# Reading an antibody interface on a ParE-like toxin domain

The target is a ParE-like toxin domain-containing protein from Gammaproteobacteria, possibly represented here by a single domain.

Target sequence: MMKLIIQGLDSIPRYLRKKAKKEALQLSRSPESNRRWKKMHSKKGMIRSKINRSYRLVVCCSDIKTGPYFAMSHAEFDRRYS

The binder is an antibody Fv with a heavy chain (HC) and a light chain (LC).

Starting design: VH: QVQLQESGPGLVKPSETLSLTCTVSGGSSSGSRNYWGWIRQPPGKGLEWIGSIYTNEFTLYNPSLKSRVTISVDTSKNQFSLKMNSMTAADTAVYYCARNDLIEDDDGFYDGRFLFDYWGQGTLVTVSS VL: QSALTQPPSVSGAPGQRVAISCTGSSAKVFDGNNVHWYQQLPRTAPKLLIYGDDKRPSGVPDRFSGSQSGTSASLVITGLQPEDEADYFCQSLDGSGFSTVFGTGTKVTVL

This is the structural model for those sequences.
């Protein structure tokens, strides 16, 4: 069975890493019903989710099934996509 | 078995742009989840990571070089490339391309922790007027 | 701190044990399974020697071993041989999760 690729987990606190993995897995399995993921105005074809107020998870729409998903701080997200 | 080969000019004038290509051969090209990186080594000195590419939409760069580096991939040609603007004598180095492999973690997820398991032979780029 | 600190050189006689330290400024850079070691023989490309702190790729002798603790990692060579004379580099994340740094490098001399 294909397993998900997730990058940048070391940039978020350990206690949030299981949640980030769960968010990615839920989207991969049920992409059309997931309301936690939002389109990104600055980057067409990409979507993001809030892990919490301080951390984000990002994926390209074409990669939802297998990744790569990218976990990052809110500051890094703003730096890359604002 | 994966093989990597750098190609490009060995001499670049100051202020010009370096353009290198890495050609990937061997191994499976279909369904592969390998990523690619560029690393350089000034003569007699240590290794410096330049950047790694996951997709054309997601590339990581060394912060000290980010303003002048672009990495891209052309999967139809099994190639990836490096462009570095505004070259100076300090950029004289051997440039390596490498495979950035994935590591499976304890939960069965794959994570690219910058593992460079196959390297090209390297190409010397000299910046001189 | 962007670079990992290694001793510039270590030496040993054939058959002896040498250890190479790799020290970062933060425990975050040594957060398990993220330190790699490369051997670079003269005039050759680096070769992966140890990955994920302590794992050996196929073909690397078991006299090479790695470990990680706190803000430090170590490469140990037992049974030192003349062909082990090379430069050794550690590598880890830089604490951001989105870039990597190499160590300053250690030249191993076999006496």
């Amino acid at each position: 069975m294909m397993k998900l690729i997730i990058q940048g987990l070391d940039s978020i606190p350990r206690y949030l890493r299981k949640k980030a993995k769960k968010e990615a897995l839920q989207l991969s399995r049920s992409p059309e019903s997931n309301r936690r993921w939002k389109k990104m105005h600055s980057k067409k074809g990409m979507i993001r989710s809030k892990i919490n107020r301080s951390y984000r998870l990002v994926v390209c729409c074409s990669d939802i099934k297998t990744g790569p998903y990218f976990a990052m701080s809110h500051a890094e997200f703003d730096r890359r996509y604002s | 078995q994966v093989q990597l080969q750098e190609s490009g000019p060995g001499l670049v004038k100051p202020s010009e742009t370096l353009s290198l290509t890495c050609t990937v051969s061997g191994g499976s090209s279909s369904g592969s989840r390998n990523y690619w990186g560029w690393i350089r080594q000034p003569p007699g000195k240590g290794l410096e990571w330049i950047g790694s590419i996951y997709t054309n939409e997601f590339t990581l760069y060394n912060p000290s070089l980010k303003s002048r580096v672009t990495i891209s991939v052309d999967t139809s040609k099994n190639q990836f490339s490096l462009k570095m603007n505004s070259m100076t004598a300090a950029d004289t180095a051997v440039y390596y391309c490498a495979r950035n492999d994935l590591i499976e973690d304890d939960d069965g997820f794959y994570d690219g922790r910058f593992l460079f398991d196959y390297w090209g032979q390297g190409t010397l780029v000299t910046v001189s007027s | 701190q962007s670079a990992l600190t290694q001793p510039p050189s270590v030496s040993g006689a054939p058959g002896q044990r040498v250890a190479i330290s790799c020290t970062g400024s933060s425990a975050k850079v040594f957060d398990g399974n993220n330190v790699h070691w490369y051997q670079q023989l003269p005039r050759t490309a680096p070769k992966l020697l140890i990955y994920g702190d302590d794992k050996r790729p196929s073909g690397v002798p078991d006299r090479f071993s790695g470990s990680q603790s706190g803000t430090s990692a170590s490469l140990v060579i037992t049974g030192l041989q003349p062909e082990d004379e090379a430069d050794y580099f550690c590598q880890s994340l830089d604490g951001s999760g989105f870039s990597t740094v190499f160590g300053t490098g250690t030249k191993v001399t076999v006496l």

The site centres on the target's strand from Ile5 to Gln7, with Phe70 and Met72 nearby and helices contributing Asp10, Lys18, Lys21, Glu76 and Arg80. Numbering is sequential along each chain. Binder residues carry HC or LC, and unmarked residues are the target's.

All structures and outcomes here are computed predictions about the interface, not measurements. Each round is compared with the current lead, initially the starting design.

## The heavy-chain loops

What happens when HC p.Arg33Lys and HC p.Tyr35Asp enter CDR-H1 together? Predicted binding is weaker. Both original residues rest against Ile5, and HC Arg33 also hydrogen-bonds to Thr66. The variant cannot be placed reliably, so neither substitution can be singled out.

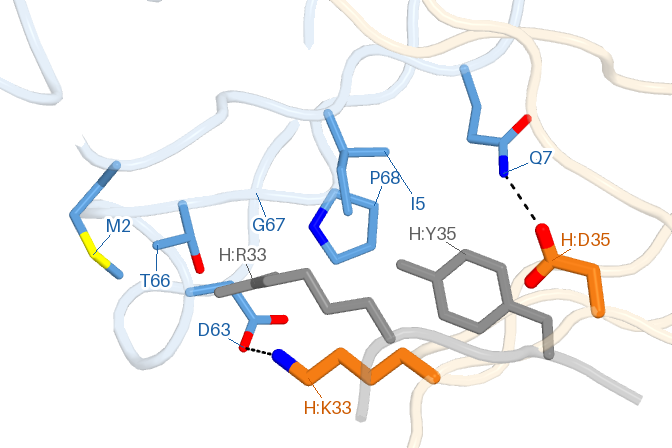
HC p.Arg33Lys and HC p.Tyr35Asp near Ile5 and Thr66, with old side chains gray, new ones orange and target residues blue. Only one of the repeated predictions is pictured each time, with dashes for its possible hydrogen bonds; the text counts only contacts that most of the models share.

How do HC p.Asp107Glu and HC p.Arg113His fare in CDR-H3? The design ranks about the same. HC Glu107 keeps the salt bridge to Lys21 but loses the one to Lys18, while HC His113 lies against Asp10 without arginine's salt bridge. Those lost charge pairs appear dispensable here, and the lead stays.

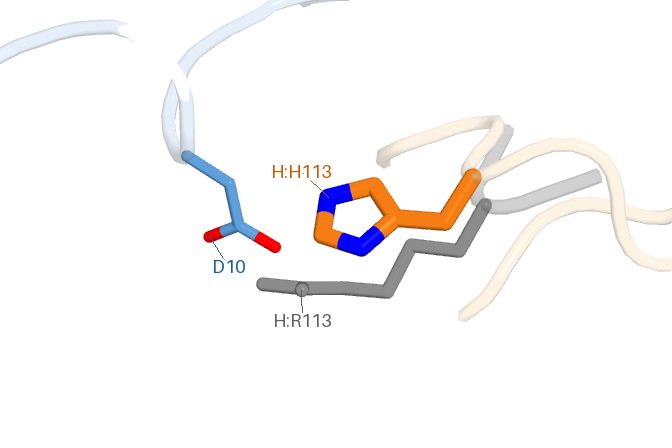
HC p.Arg113His beside Asp10.

What does HC p.Arg33Tyr do alone? Predicted affinity holds steady, so arginine remains. Tyrosine preserves the Ile5 contact and the Thr66 hydrogen bond, and also reaches Lys3. This position therefore seems not to require a positive charge.

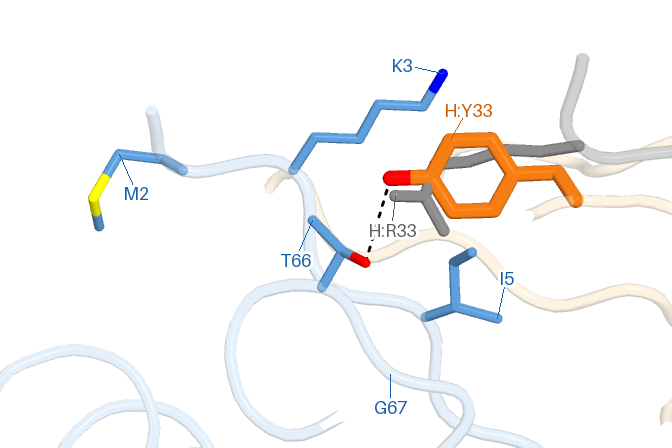
HC p.Arg33Tyr with Lys3, Ile5 and Thr66.

## CDR-L3 beside Asp10

How does CDR-L3 respond to LC p.Gly97Ser? The ranking is essentially unchanged, and glycine stays. Where glycine only grazes Gly8 and Ser11, serine meets Gly8 and Asp10 and hydrogen-bonds to the Ser11 backbone. Losses elsewhere, including the HC Thr59 backbone bond to Arg80, may cancel that gain.

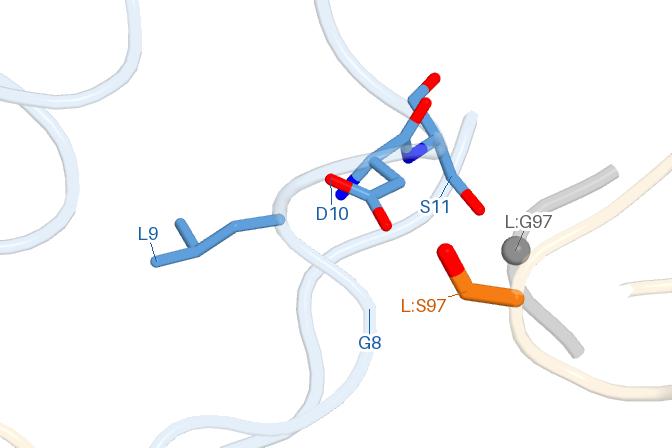
LC p.Gly97Ser alongside Gly8, Asp10 and Ser11.

And LC p.Leu93Met, in the same loop? It is predicted to bind about equally well and is not kept. Both hydrophobic side chains lean against Asp10, and methionine's flexibility finds no new partner.

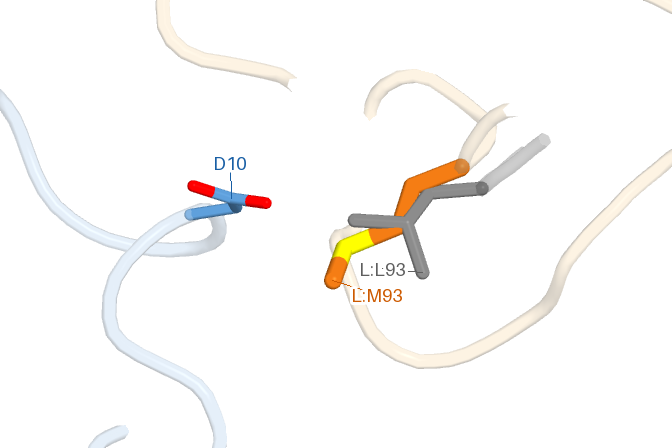
LC p.Leu93Met next to Asp10.

## The surface around Gln7

What follows from HC p.Leu60Phe in CDR-H2? Predicted binding is stronger, and this becomes the current lead. Leucine merely brushes Arg80, whereas phenylalanine settles against Gln7 and Phe70. The broad ring probably covers this surface better, outweighing losses such as the contact between HC Tyr54 and Phe70.

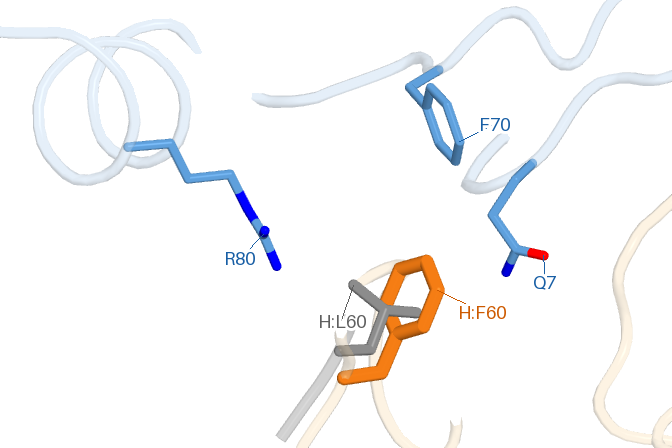
HC p.Leu60Phe with Gln7, Phe70 and Arg80.

What about HC p.Gly112Val in CDR-H3 together with LC p.Asn34Tyr in CDR-L1? Predicted affinity rises sharply, and both carry forward into the new lead. The glycine backbone bonds to Gln7; valine instead sets its side chain against Gln7 and forms a backbone-to-backbone hydrogen bond with Ile6. HC Arg33 also gains bonds to the Lys3 and Thr66 backbones.

LC position 34 has no consistent target contact before or after. Closer pairing with the target's strand is a plausible explanation, but neither substitution is tested alone, so the credit belongs to the pair.

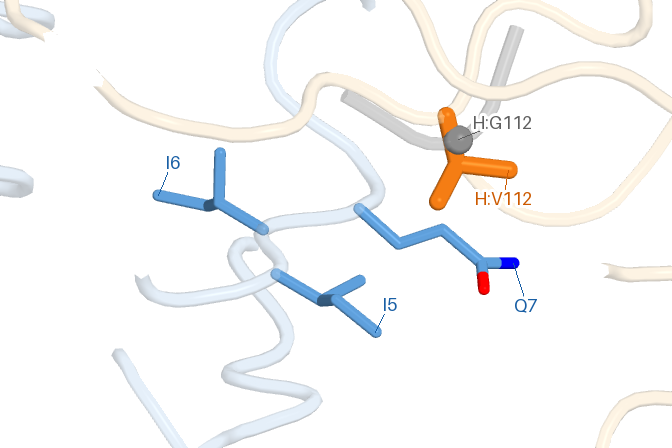
HC p.Gly112Val along Ile5, Ile6 and Gln7.

## Aromatic residues in CDR-L3 and CDR-H1

What is the effect of LC p.Phe98Leu? The design ranks far lower and is set aside. In the lead, this CDR-L3 ring lies against Met72, Glu76 and Arg80; with leucine, no dependable binding arrangement emerges. A smaller hydrophobic side chain may be unable to span that patch.

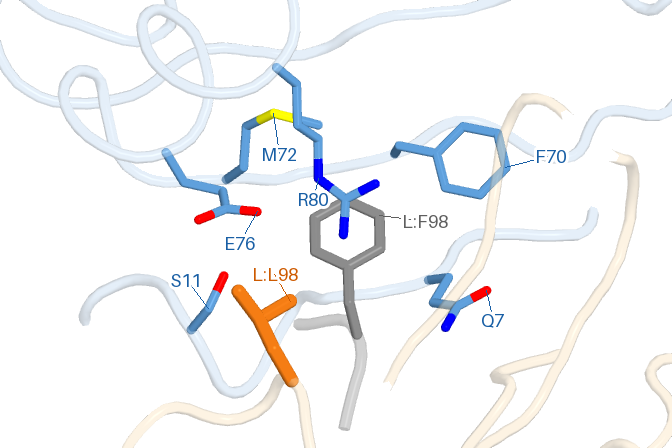
LC p.Phe98Leu near Met72, Glu76 and Arg80.

How does HC p.Tyr35Phe, which removes a hydroxyl, compare? Predicted binding is much weaker, so tyrosine stays. In the current lead, HC Tyr35 hydrogen-bonds to Gln7. Phenylalanine cannot, and lies against Pro68 and Phe70 instead, while HC Arg33 loses its bonds to the Lys3 and Thr66 backbones. The hydroxyl likely helps hold the whole loop in position.

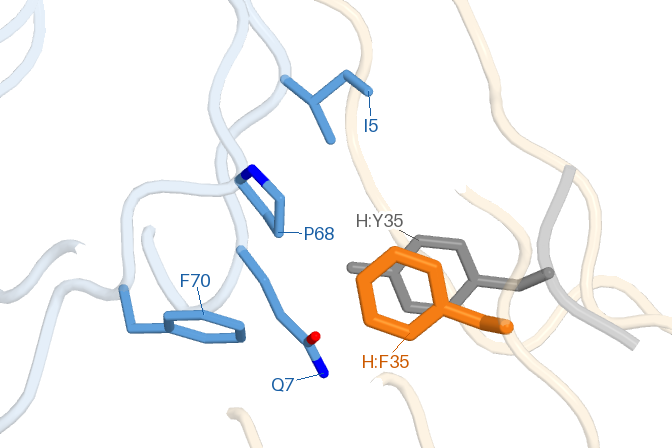
HC p.Tyr35Phe among Ile5, Gln7, Pro68 and Phe70.

## CDR-H3 and its neighbours

What comes of HC p.Asp111Val in CDR-H3? It is predicted to bind worse and is dropped. Aspartate only skims Ile6 and Leu9, and valine only skims Ile6, so direct contacts explain little. Elsewhere, HC Asp107 loses its salt bridge to Lys18 and HC Phe109 leaves Ala24, suggesting an effect on loop shape.

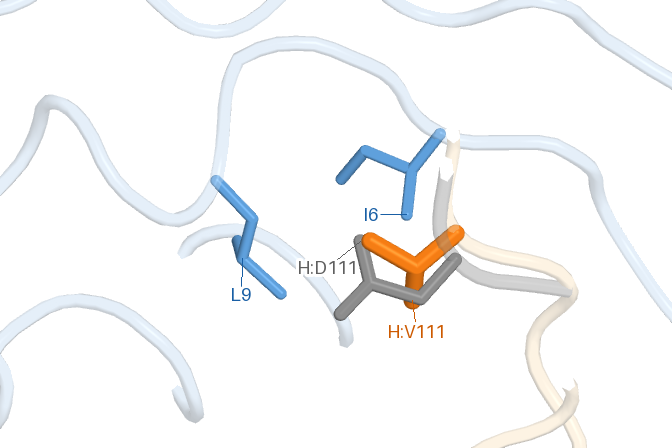
HC p.Asp111Val near Ile6 and Leu9.

What if HC p.Tyr35Phe is paired with HC p.Ile103Glu in CDR-H3? The pair ranks far worse, leaving the lead in place. No trustworthy complex is predicted. HC Ile103 has no regular target partner, and the missing hydroxyl could suffice as an explanation, so glutamate's own effect is unknown.

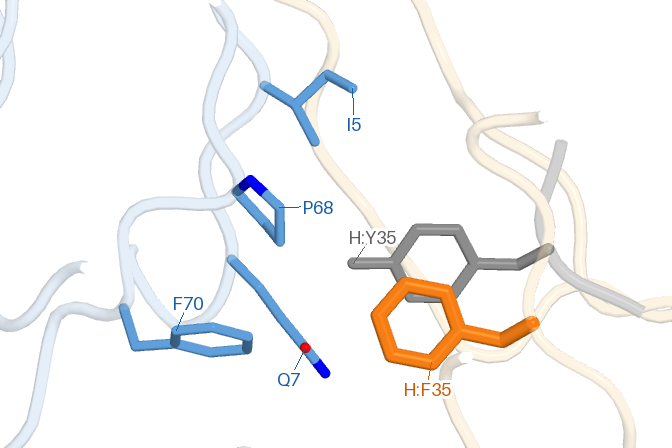
HC p.Tyr35Phe with Gln7 and Phe70.

Where does HC p.Asp111Val with HC p.Phe114Tyr land? Predicted affinity falls steeply, and neither is kept. HC Val111 again skims Ile6. HC Tyr114 turns a glancing contact with Gln7 into a hydrogen bond, but HC Arg33 loses its hold on Met2, Lys3 and Thr66. The drop exceeds that for valine alone, hinting that the added hydroxyl costs more than it gains here.

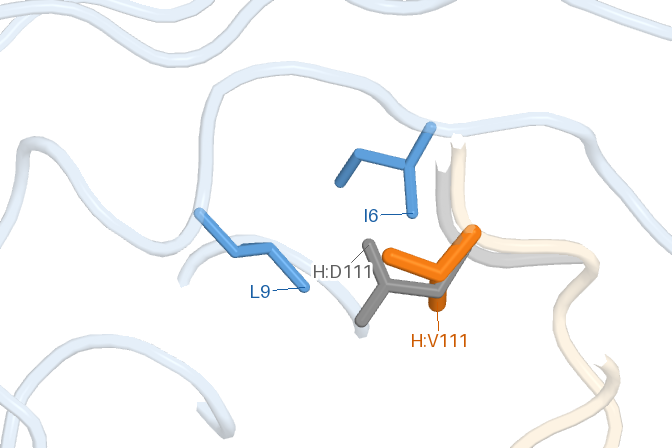
HC p.Asp111Val with Ile6 and Leu9.

How do HC p.Tyr110Ile and HC p.Val112Phe perform together? They rank much lower and are discarded. In the lead, HC Tyr110 covers Lys3 and Ile5 and pairs its backbone with Leu4 and Ile6, while HC Val112 continues that pairing. The variant's placement is too uncertain to interpret. Losing one ring, crowding Gln7 with another, or both could be responsible.

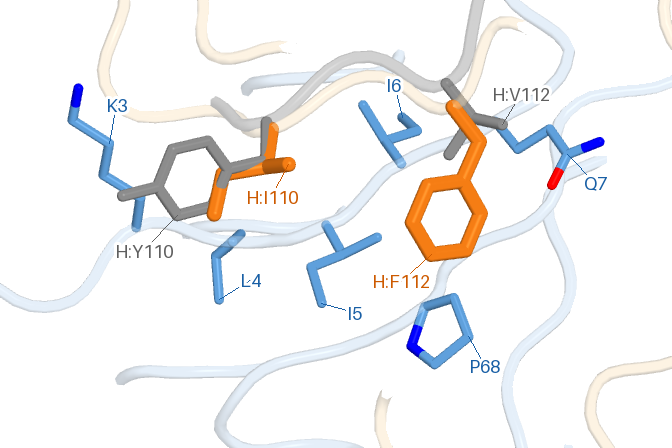
HC p.Tyr110Ile and HC p.Val112Phe along Lys3 to Gln7.

What does HC p.Tyr110His do by itself? It is predicted to bind far worse, so tyrosine is retained. Histidine keeps the same side-chain partners and backbone bonds, which leaves the drop largely unexplained. Its smaller, more polar ring may cover Ile5 less well, and HC Glu104 no longer lies against Lys3.

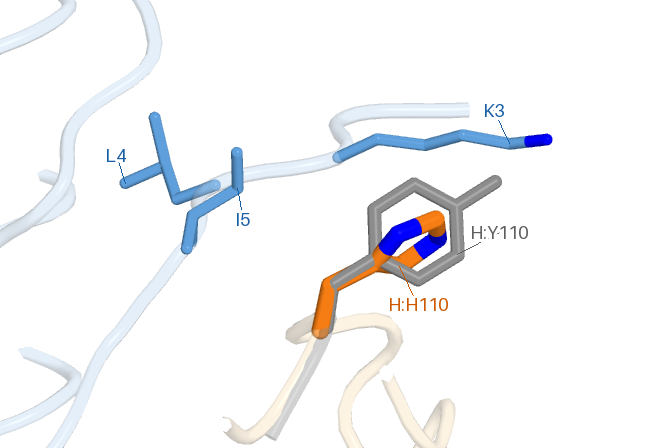
HC p.Tyr110His beside Lys3, Leu4 and Ile5.

## Residues facing Gln7

What results from combining HC p.Tyr35Phe with LC p.Gly97Ser? Predicted binding is far weaker, and the lead stands. No credible docking arrangement appears. The LC Gly97 backbone now bonds to Gln7 and Asp10, so serine's earlier neutrality may not carry over, but the missing tyrosine hydroxyl could account for the fall.

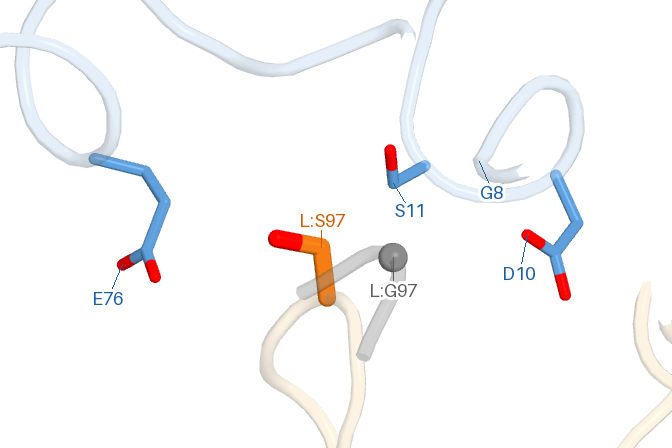
LC p.Gly97Ser near Gly8, Asp10 and Ser11.

And HC p.Tyr35Met with HC p.Phe114Lys? This design ranks far worse and is not adopted. Methionine cannot reproduce tyrosine's bond to Gln7, and lysine puts a charge where a ring lightly meets that same residue. Without a reliable predicted complex, these remain possible causes only.

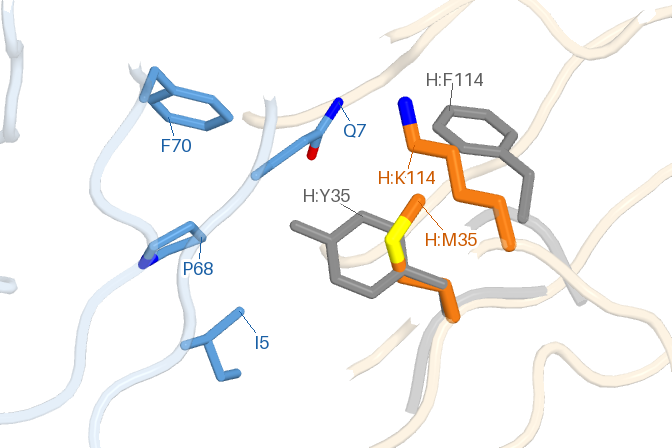
HC p.Tyr35Met and HC p.Phe114Lys near Gln7 and Phe70, overlaid on the earlier design's pose.

## What the target asks of a binder

The best design carries HC p.Leu60Phe, HC p.Gly112Val and LC p.Asn34Tyr. It ranks far higher than the start, and its interface is predicted with confidence.

Final design: VH: QVQLQESGPGLVKPSETLSLTCTVSGGSSSGSRNYWGWIRQPPGKGLEWIGSIYTNEFTFYNPSLKSRVTISVDTSKNQFSLKMNSMTAADTAVYYCARNDLIEDDDGFYDVRFLFDYWGQGTLVTVSS VL: QSALTQPPSVSGAPGQRVAISCTGSSAKVFDGNYVHWYQQLPRTAPKLLIYGDDKRPSGVPDRFSGSQSGTSASLVITGLQPEDEADYFCQSLDGSGFSTVFGTGTKVTVL

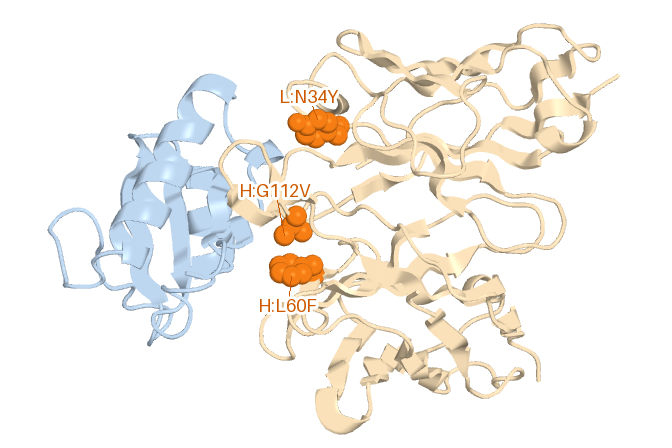
The final complex, with the target pale blue, the binder pale orange and side chains that differ from the start as orange spheres.

The predictions favor a CDR-H3 that pairs backbone to backbone with Leu4 and Ile6, with tyrosine at HC 110 and valine at HC 112, the latter supported only alongside LC Tyr34. Around Gln7, they favor a hydrogen-bonding tyrosine at HC 35 and a phenylalanine at HC 60 that also meets Phe70. LC Phe98 supplies the ring for the Met72, Glu76 and Arg80 patch.

Acidic HC residues 104, 105 and 107 complement Lys3, Lys18 and Lys21 in the model, though their individual worth is untested. HC 33, LC 93 and LC 97 tolerate the single substitutions tried in the starting design, without benefit.

The predictions argue against removing the HC Tyr35 hydroxyl, shrinking the side chains of HC Tyr110 or LC Phe98, or replacing HC Asp111 with valine. They also caution against valuing a new contact without checking what the neighbouring residues lose.